Mutational analysis of a nanobody against an Oceanospirillales surface antigen domain-containing protein

The nanobody covers a surface made mostly of β-strands, with adjoining loops and a small part of a helix, where aromatic and aliphatic side chains lie among charged and polar ones. This surface belongs to the target, a surface antigen domain-containing protein from Oceanospirillales, and the sequence shown may be just one domain of it. Every structure and every effect on binding described here comes from computation rather than experiment.

Target sequence: MMVSKLPANLLVVGVFSLTLSACSSVPSRSVSTPLYKMLTEQDTNLADDAARYALENLKTGTQLGWHNPESGNSGKVTPTATWFVEERDQYCRSYEEVIRIGKREQRYNDIACRNERGVWVSASS

Starting nanobody sequence: DVQLVESGGGLVQPGGSLRLSCAASESISSYLFVAWYRQGPGEQRELVAVIVDGDYKYYADSVKGRFTISRDNAKNMVYLLMSNLRPEDTAVYYCNRNGRGPWGQGTQVTVSS

Predicted structure:
């Protein structure tokens, strides 16, 4: 199953007696929708701003949080490594990102490099 | 989108070697970078090695000197050659173009005597 937008729900029914409650289900075993896809536009702007600031300014291991009082959502960014690509005259960093929505929390580890205009761009952009 | 499939894992004794493969379903020559990650039991997925489009390579301190990342654009493959393996290298290994997924099934590497 590919992911994109998928509900994590499911389930069904009943029975009994018969099914092994395996039902547990698995619910959905399934692949649940990644939290970063559930962020509002304002959440995403706050997260992007936090990531760019942290990658530009913070030492490895230093954490920066963001919080959206309108949605109640929050997150954190922590740079985890830095290296220089001499062939491209370019710094790259890895970083951990945490997204929290309600009681759910997911962690990601991504990589970004600073382009010649001074902007940190991740591989996915 | 792009799908990357890991293979080459297995059971090996400490000090042994394995080569992992990352097969792409399309040309990788335009990728900005490809990275290997690993996730041990109960642990968070961590970055292991990166190859950037100019064949520049980065390695986490824990594997530097023992692991080598490489790529073959003609075959659409990225490799991780792991030498002098230690029990701490036991993990599921994943390759990906970014740290967010979607993730493949990974390939299990188990280092034990």
């Amino acid at each position: 199953m590919m992911v994109s937008k998928l509900p994590a729900n499911l389930l069904v029914v009943g029975v009994f007696s018969l099914t092994l409650s395996a039902c547990s289900s698995v619910p959905s075993r399934s692949v649940s929708t990644p939290l970063y896809k559930m962020l509002t536009e304002q959440d995403t702007n706050l997260a992007d701003d936090a990531a760019r600031y942290a990658l530009e300014n913070l030492k490895t291991g230093t954490q920066l949080g963001w919080h959206n009082p309108e949605s109640g959502n929050s997150g954190k960014v922590t740079p985890t490594a830095t290296w220089f690509v001499e062939e491209r005259d370019q710094y790259c960093r890895s970083y951990e990102e945490v997204i929290r929505i309600g009681k759910r929390e997911q962690r990601y580890n991504d990589i970004a490099c600073r382009n010649e205009r001074g902007v940190w761009v991740s591989a996915s952009s | 989108d792009v799908q990357l499939v890991e293979s080459g894992g297995g059971l090996v004794q400490p000090g042994g070697s394995l080569r992992l493969s990352c097969a792409a379903s399309e040309s990788i020559s335009s990728y900005l970078f490809v990275a290997w990650y690993r996730q041990g039991p109960g642990e968070q997925r961590e970055l292991v090695a990166v190859i950037v489009d100019g064949d520049y390579k980065y390695y986490a301190d824990s594997v530097k000197g023992r692991f080598t990342i490489s790529r073959d654009n003609a075959k659409n493959m990225v490799y991780l050659l792991m030498s002098n393996l230690r029990p701490e290298d036991t993990a599921v290994y994943y390759c990906n173009r970014n740290g967010r997924g979607p993730w493949g099934q990974g390939t299990q590497v188990t280092v034990s005597s």

Residues are numbered sequentially along each chain, not by an antibody scheme. Each variant is built on, and compared with, the best design so far, called the baseline.

Mutating V to T at position 52, in CDR2, is predicted to strengthen binding. The starting nanobody cannot be placed reliably on the target, whereas in the variant T52 rests against target W83. Threonine adds a hydroxyl to a valine-like shape, but without an earlier pose the cause of the gain is uncertain. This variant becomes the baseline.

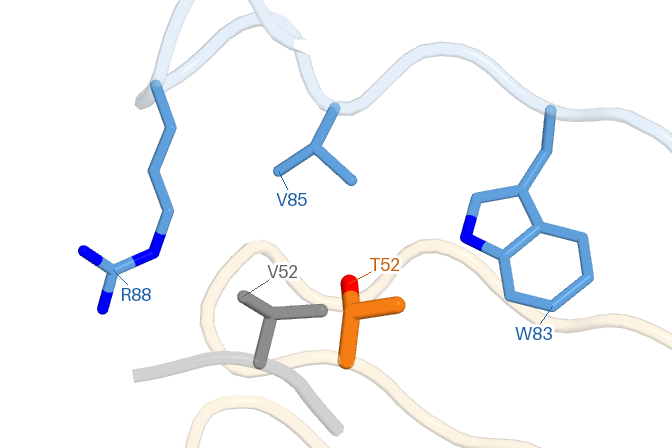
V to T at position 52, with the old side chain in gray, the new one in orange and target W83, V85 and R88 in blue. Here and below, any dashes link polar atoms that lie close in one sampled model; the text counts only contacts that most of the models share.

With R to W at position 100, in CDR3, computed binding goes down sharply. R100 forms salt bridges with target E97 and D110 and lies against Y36 and S124, while the variant has no dependable pose. Tryptophan lacks the charge and may be too bulky here.

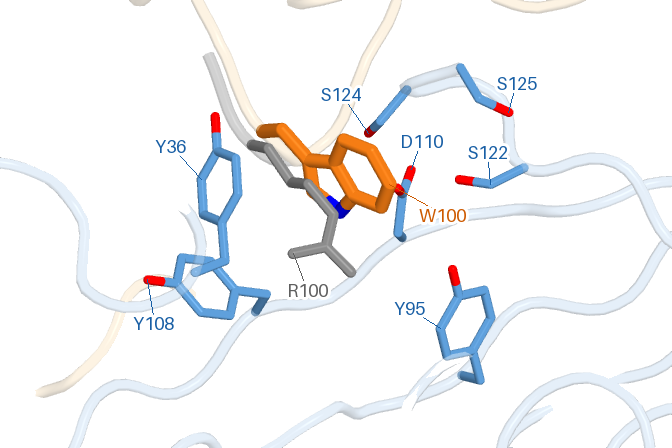
R to W at position 100, overlaid on the baseline pose, near target Y36, Y108, D110 and S124.

Combining Y to S at position 56, N to T at position 98 and R to Y at position 100 is computed to be favorable. Position 56 trades packing on target W83 for a hydrogen bond to E87. N98 rests on target A123 and S124, whereas T98 only grazes N109, D110 and S124. Y100 gives up the salt bridges but fits against target Y36, E97, Y108 and D110, and hydrogen-bonds to E97. Elsewhere, binder F33 reaches target C92 and C113, and binder L47 reaches target W83. The gain cannot be assigned to any one mutation, and all three enter the baseline.

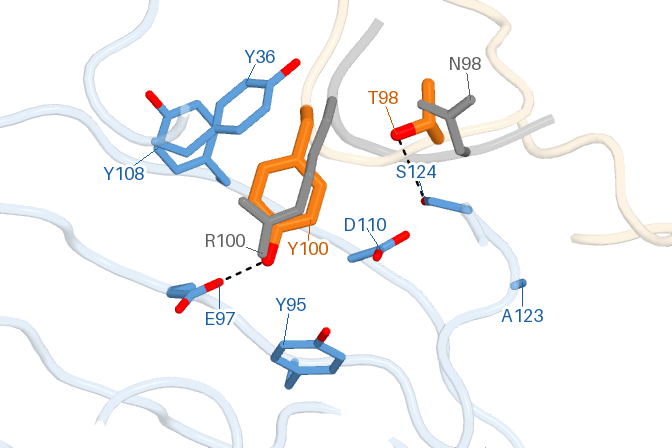
R to Y at position 100 and N to T at position 98, with target Y36, E97, Y108, D110 and S124.

G to N at position 54, in CDR2, is predicted to weaken binding greatly. The glycine backbone hydrogen-bonds to target E87, which asparagine merely leans on. Binder L32 also loses its packing on target R88, as does binder Y100 on target E97. The loop may need glycine's flexibility to present its backbone, and G54 stays.

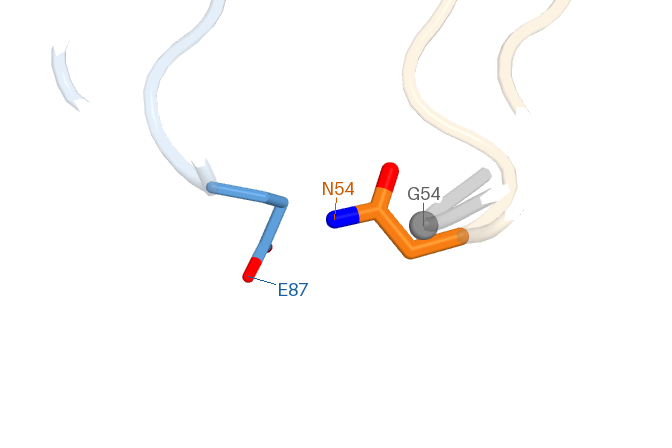
G to N at position 54, beside target E87.

A variant carrying L to F at position 32, V to I at position 50 and S to Q at position 56 is computed to be strongly unfavorable. F32 adds contact with target A123 but loses leucine's backbone hydrogen bond to target R88. I50 touches target W83 and I111, just as valine does. Q56 lies against target V85 instead of bonding to E87. The lost hydrogen bonds may outweigh the added packing, though the individual effects are unresolved.

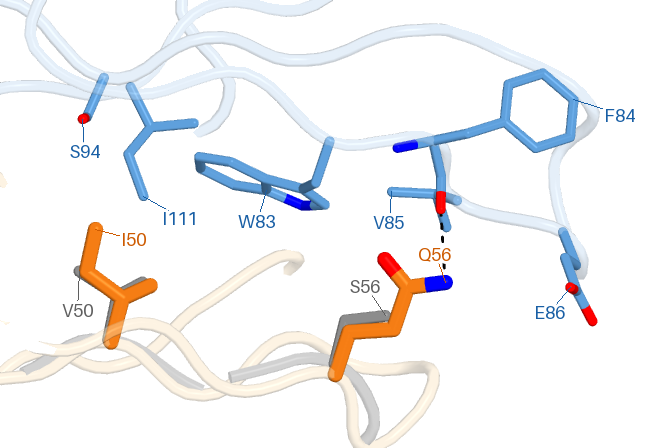
S to Q at position 56 and V to I at position 50, with the baseline overlaid on the new pose, near target W83, V85 and I111.

On changing F to I at position 33, in CDR1, computed binding goes up markedly. Phenylalanine contacts target C92, I111, C113 and A123, and isoleucine keeps only A123. Binder Y100 gains a hydrogen bond to target Y95, while binder L47 leaves target W83 and binder G99 loses a backbone bond to target N109. These contacts do not readily explain so large a gain, although a smaller side chain may let the interface settle better. I33 is carried forward.

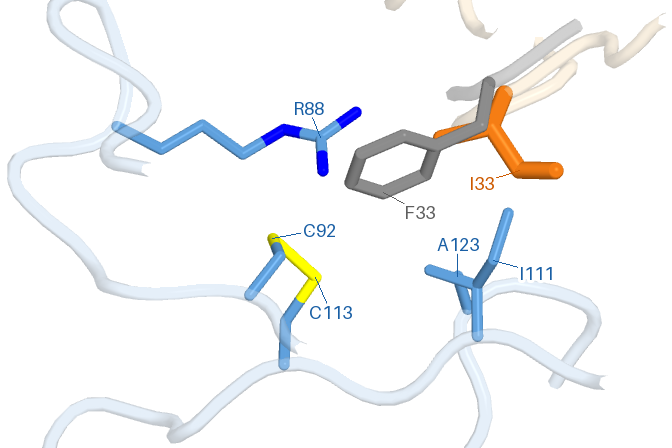
F to I at position 33, with target C92, I111, C113 and A123.

S to G at position 56 is predicted to weaken binding substantially. Glycine still bonds to target E87 through its backbone, but the backbone bonds from binder G54 to target E87 and from binder L32 to target R88 disappear. Binder D53 also moves away from the like-charged target E87. Serine may help hold CDR2 in shape, and it is retained.

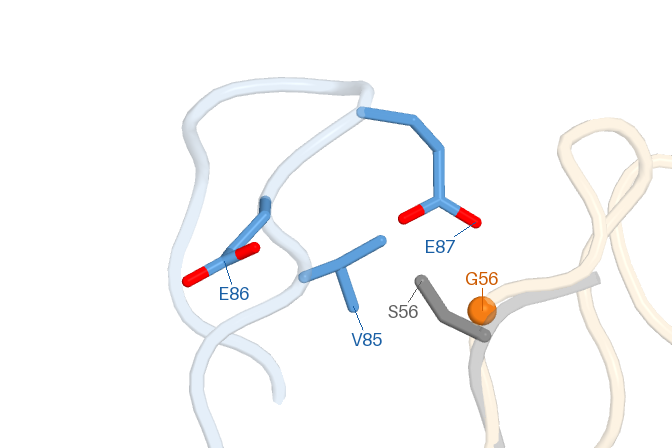
S to G at position 56, beside target V85, E86 and E87.

Computed binding goes down steeply with G to D at position 99, in CDR3. The glycine backbone hydrogen-bonds to target D110, whereas the variant cannot be positioned with confidence. Aspartate probably crowds this close approach and brings a negative charge near another.

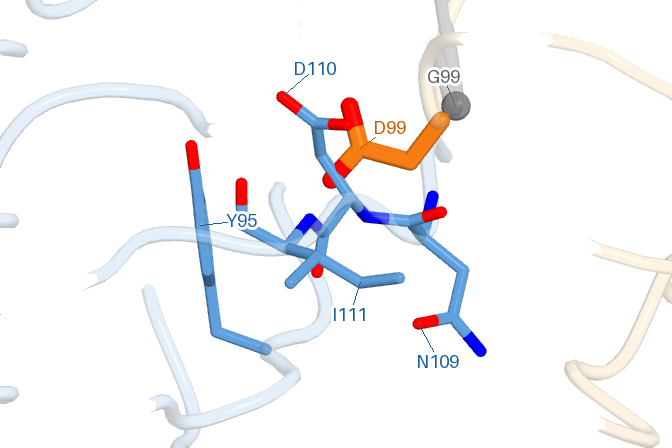
G to D at position 99, overlaid on the baseline pose, near target N109, D110 and I111.

Y to R at position 58, in CDR2, is computed to be unfavorable. Tyrosine lies across target A81 and W83, while arginine keeps only W83. Binder L32 gains target A123 but loses its backbone bond to R88, binder V50 leaves target W83, and binder T52 loses a hydrogen bond to target E87. A long, charged side chain may suit this nonpolar patch poorly and disturb its neighbors.

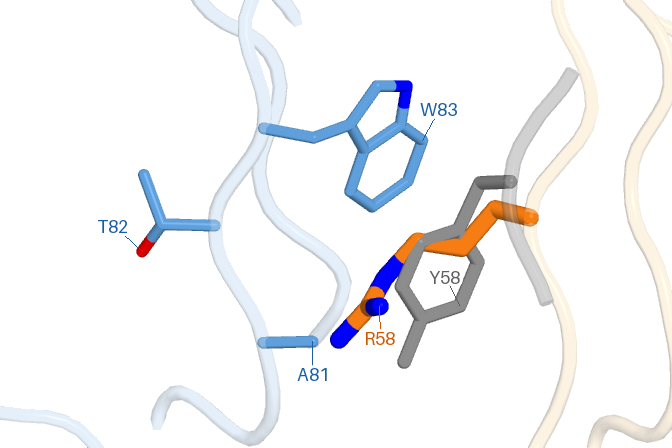
Y to R at position 58, with target A81, T82 and W83.

Together, I to F at position 33, Y to H at position 58 and Y to R at position 100 are predicted to weaken binding. F33 regains target C92, I111 and C113, and H58 loses target A81. R100 restores the salt bridges to target E97 and D110 and bonds to S124, but no longer to Y95. The loss despite these added contacts fits the earlier preference for I33, though the other mutations may contribute.

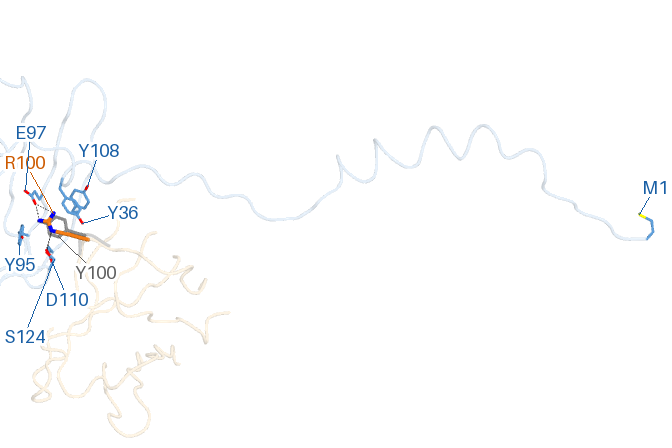
Y to R at position 100, with target Y36, Y95, E97, D110 and S124.

The mutation of G to M at position 99 is computed to be highly unfavorable. Methionine presses against target Y108, N109 and D110 in place of the backbone bond, and the nanobody shifts. Binder L32, Y37 and L47 lose interactions with target R88, N109 and I111, respectively. Since neutral and acidic replacements both fare badly, lack of room is the likely common cause.

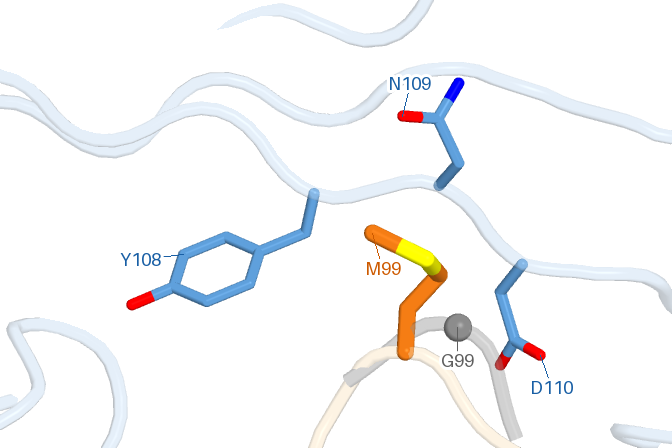
G to M at position 99, beside target Y108, N109 and D110.

With Y to I at position 100, computed binding goes down by a wide margin. Isoleucine still touches target Y108 and D110, but loses Y36 and the hydrogen bonds to Y95 and E97. A new contact between binder I33 and target I111 does not compensate. Tyrosine's reach and hydroxyl appear to supply what a short nonpolar side chain cannot.

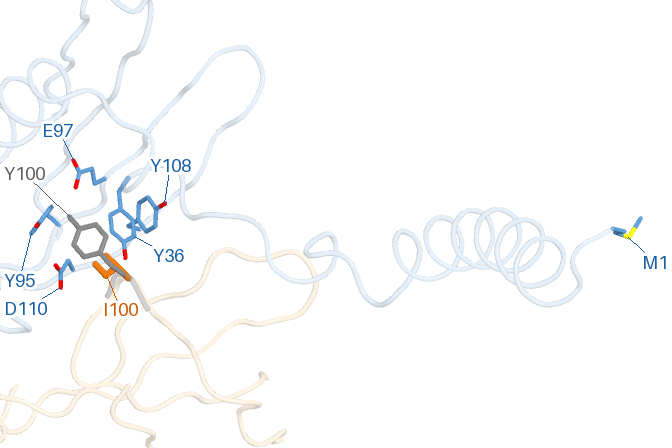
Y to I at position 100, with target Y36, Y95, E97, Y108 and D110.

Y to H at position 58, on its own, leaves computed binding essentially unchanged. Histidine keeps target W83 and loses A81, as arginine does. This suggests that the A81 contact is dispensable and that an aromatic ring against W83 matters more. The baseline keeps Y58.

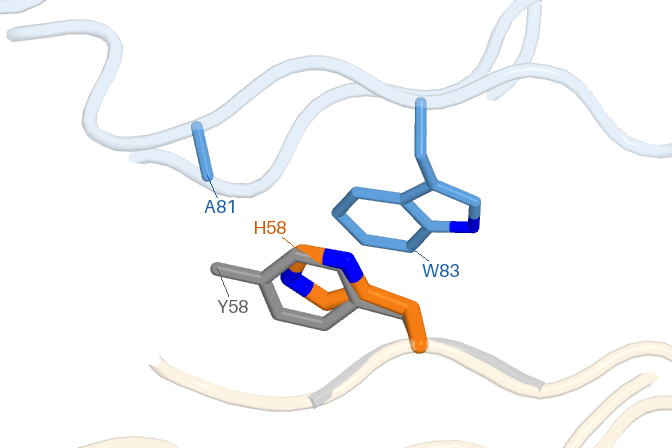
Y to H at position 58, with the baseline overlaid on the new pose, near target A81 and W83.

L to Y at position 32, in CDR1, is predicted to strengthen binding. Leucine rests on target R88 and makes a backbone bond to it. Tyrosine loses that bond but spans target R88, Q90, C113 and A123, and hydrogen-bonds to Q90. A ring with a polar tip plausibly suits this mixed surface, and Y32 joins the baseline.

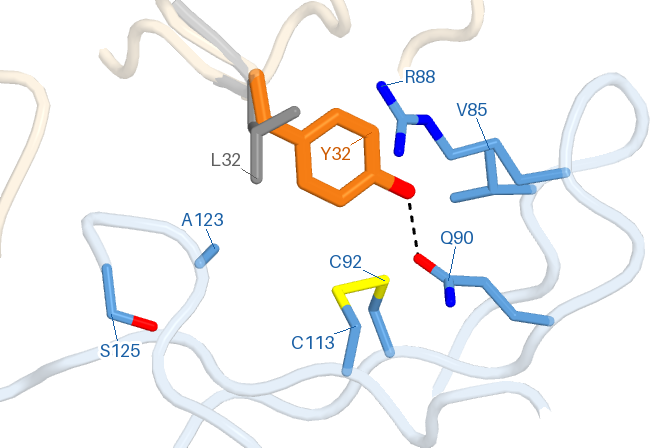
L to Y at position 32, with target R88, Q90, C113 and A123.

When Y to F at position 32, S to D at position 56 and Y to R at position 58 are combined, computed binding goes down sharply. F32 and D56 hold no stable contacts, so the hydrogen bonds to target Q90 and E87 are gone, and R58 only brushes target W83. Repulsion between binder D56 and target E87 may add to the cost already seen for R58, but the effects cannot be separated.

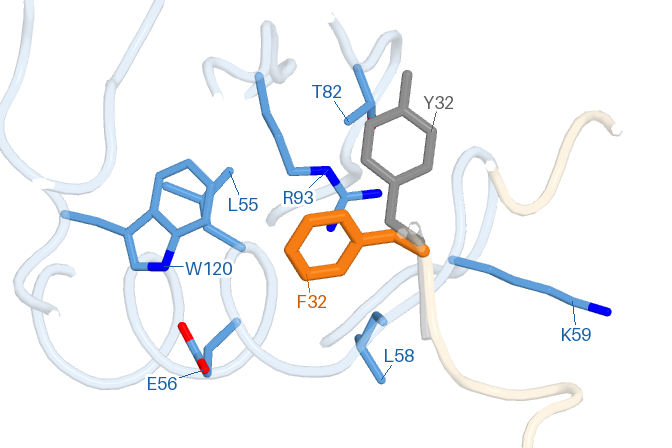
Y to F at position 32, with the baseline overlaid on the new pose, and target L55, E56, K59 and W120.

T to H at position 98, in CDR3, is computed to be very unfavorable. Threonine lightly touches target M1, D110 and S124. Histidine settles against target S124, and binder Y100 loses contact with target M1. The larger ring may displace CDR3, but these small changes hardly explain the size of the loss.

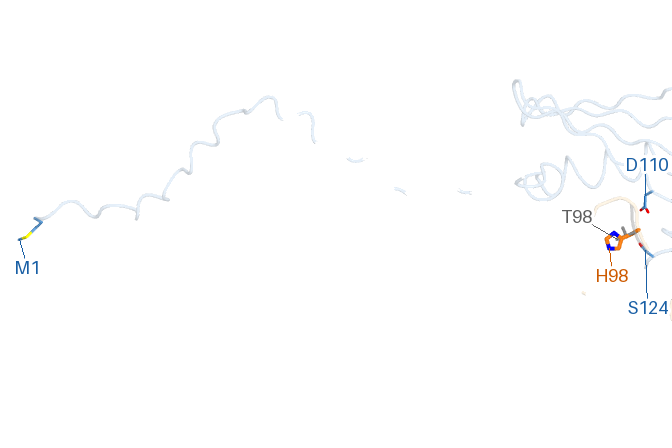
T to H at position 98, beside target M1, D110 and S124.

The best design overall carries Y32, I33, T52, S56, T98 and Y100. It is predicted to bind far more strongly than the starting nanobody, and its interface is modelled with confidence.

Final nanobody sequence: DVQLVESGGGLVQPGGSLRLSCAASESISSYYIVAWYRQGPGEQRELVAVITDGDSKYYADSVKGRFTISRDNAKNMVYLLMSNLRPEDTAVYYCNRTGYGPWGQGTQVTVSS

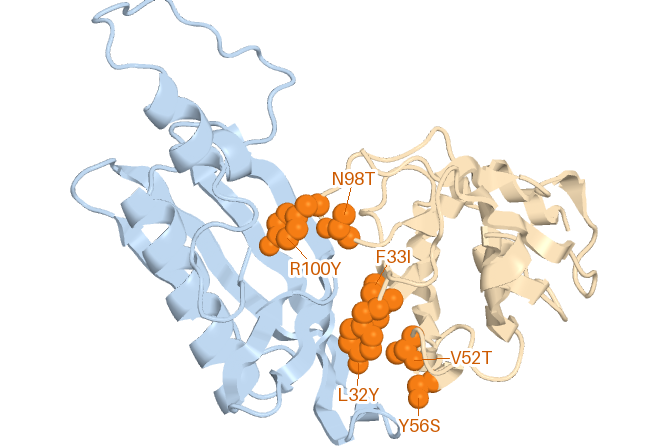
The final complex, with the target in pale blue, the nanobody in pale orange and side chains that differ from the start as orange spheres.

The predictions favor tyrosines that both pack and hydrogen-bond: binder Y100 among target Y36, Y95, E97, Y108 and D110, and binder Y32 beside target R88 and Q90. Around target E87 they favor small hydrogen-bonding residues, namely binder T52, G54 and S56, while binder D53 forms a salt bridge with target R88. The nonpolar patch at target W83 and I111 is covered by binder L47, V50 and a ring at position 58, either tyrosine or histidine. Isoleucine is preferred to phenylalanine at position 33, so more contact is not always better. The predictions argue against replacing the binder's glycines at 54 and 99, whose backbones bond to the target, and against glycine at 56, arginine at 58, histidine at 98, and tryptophan or isoleucine at 100.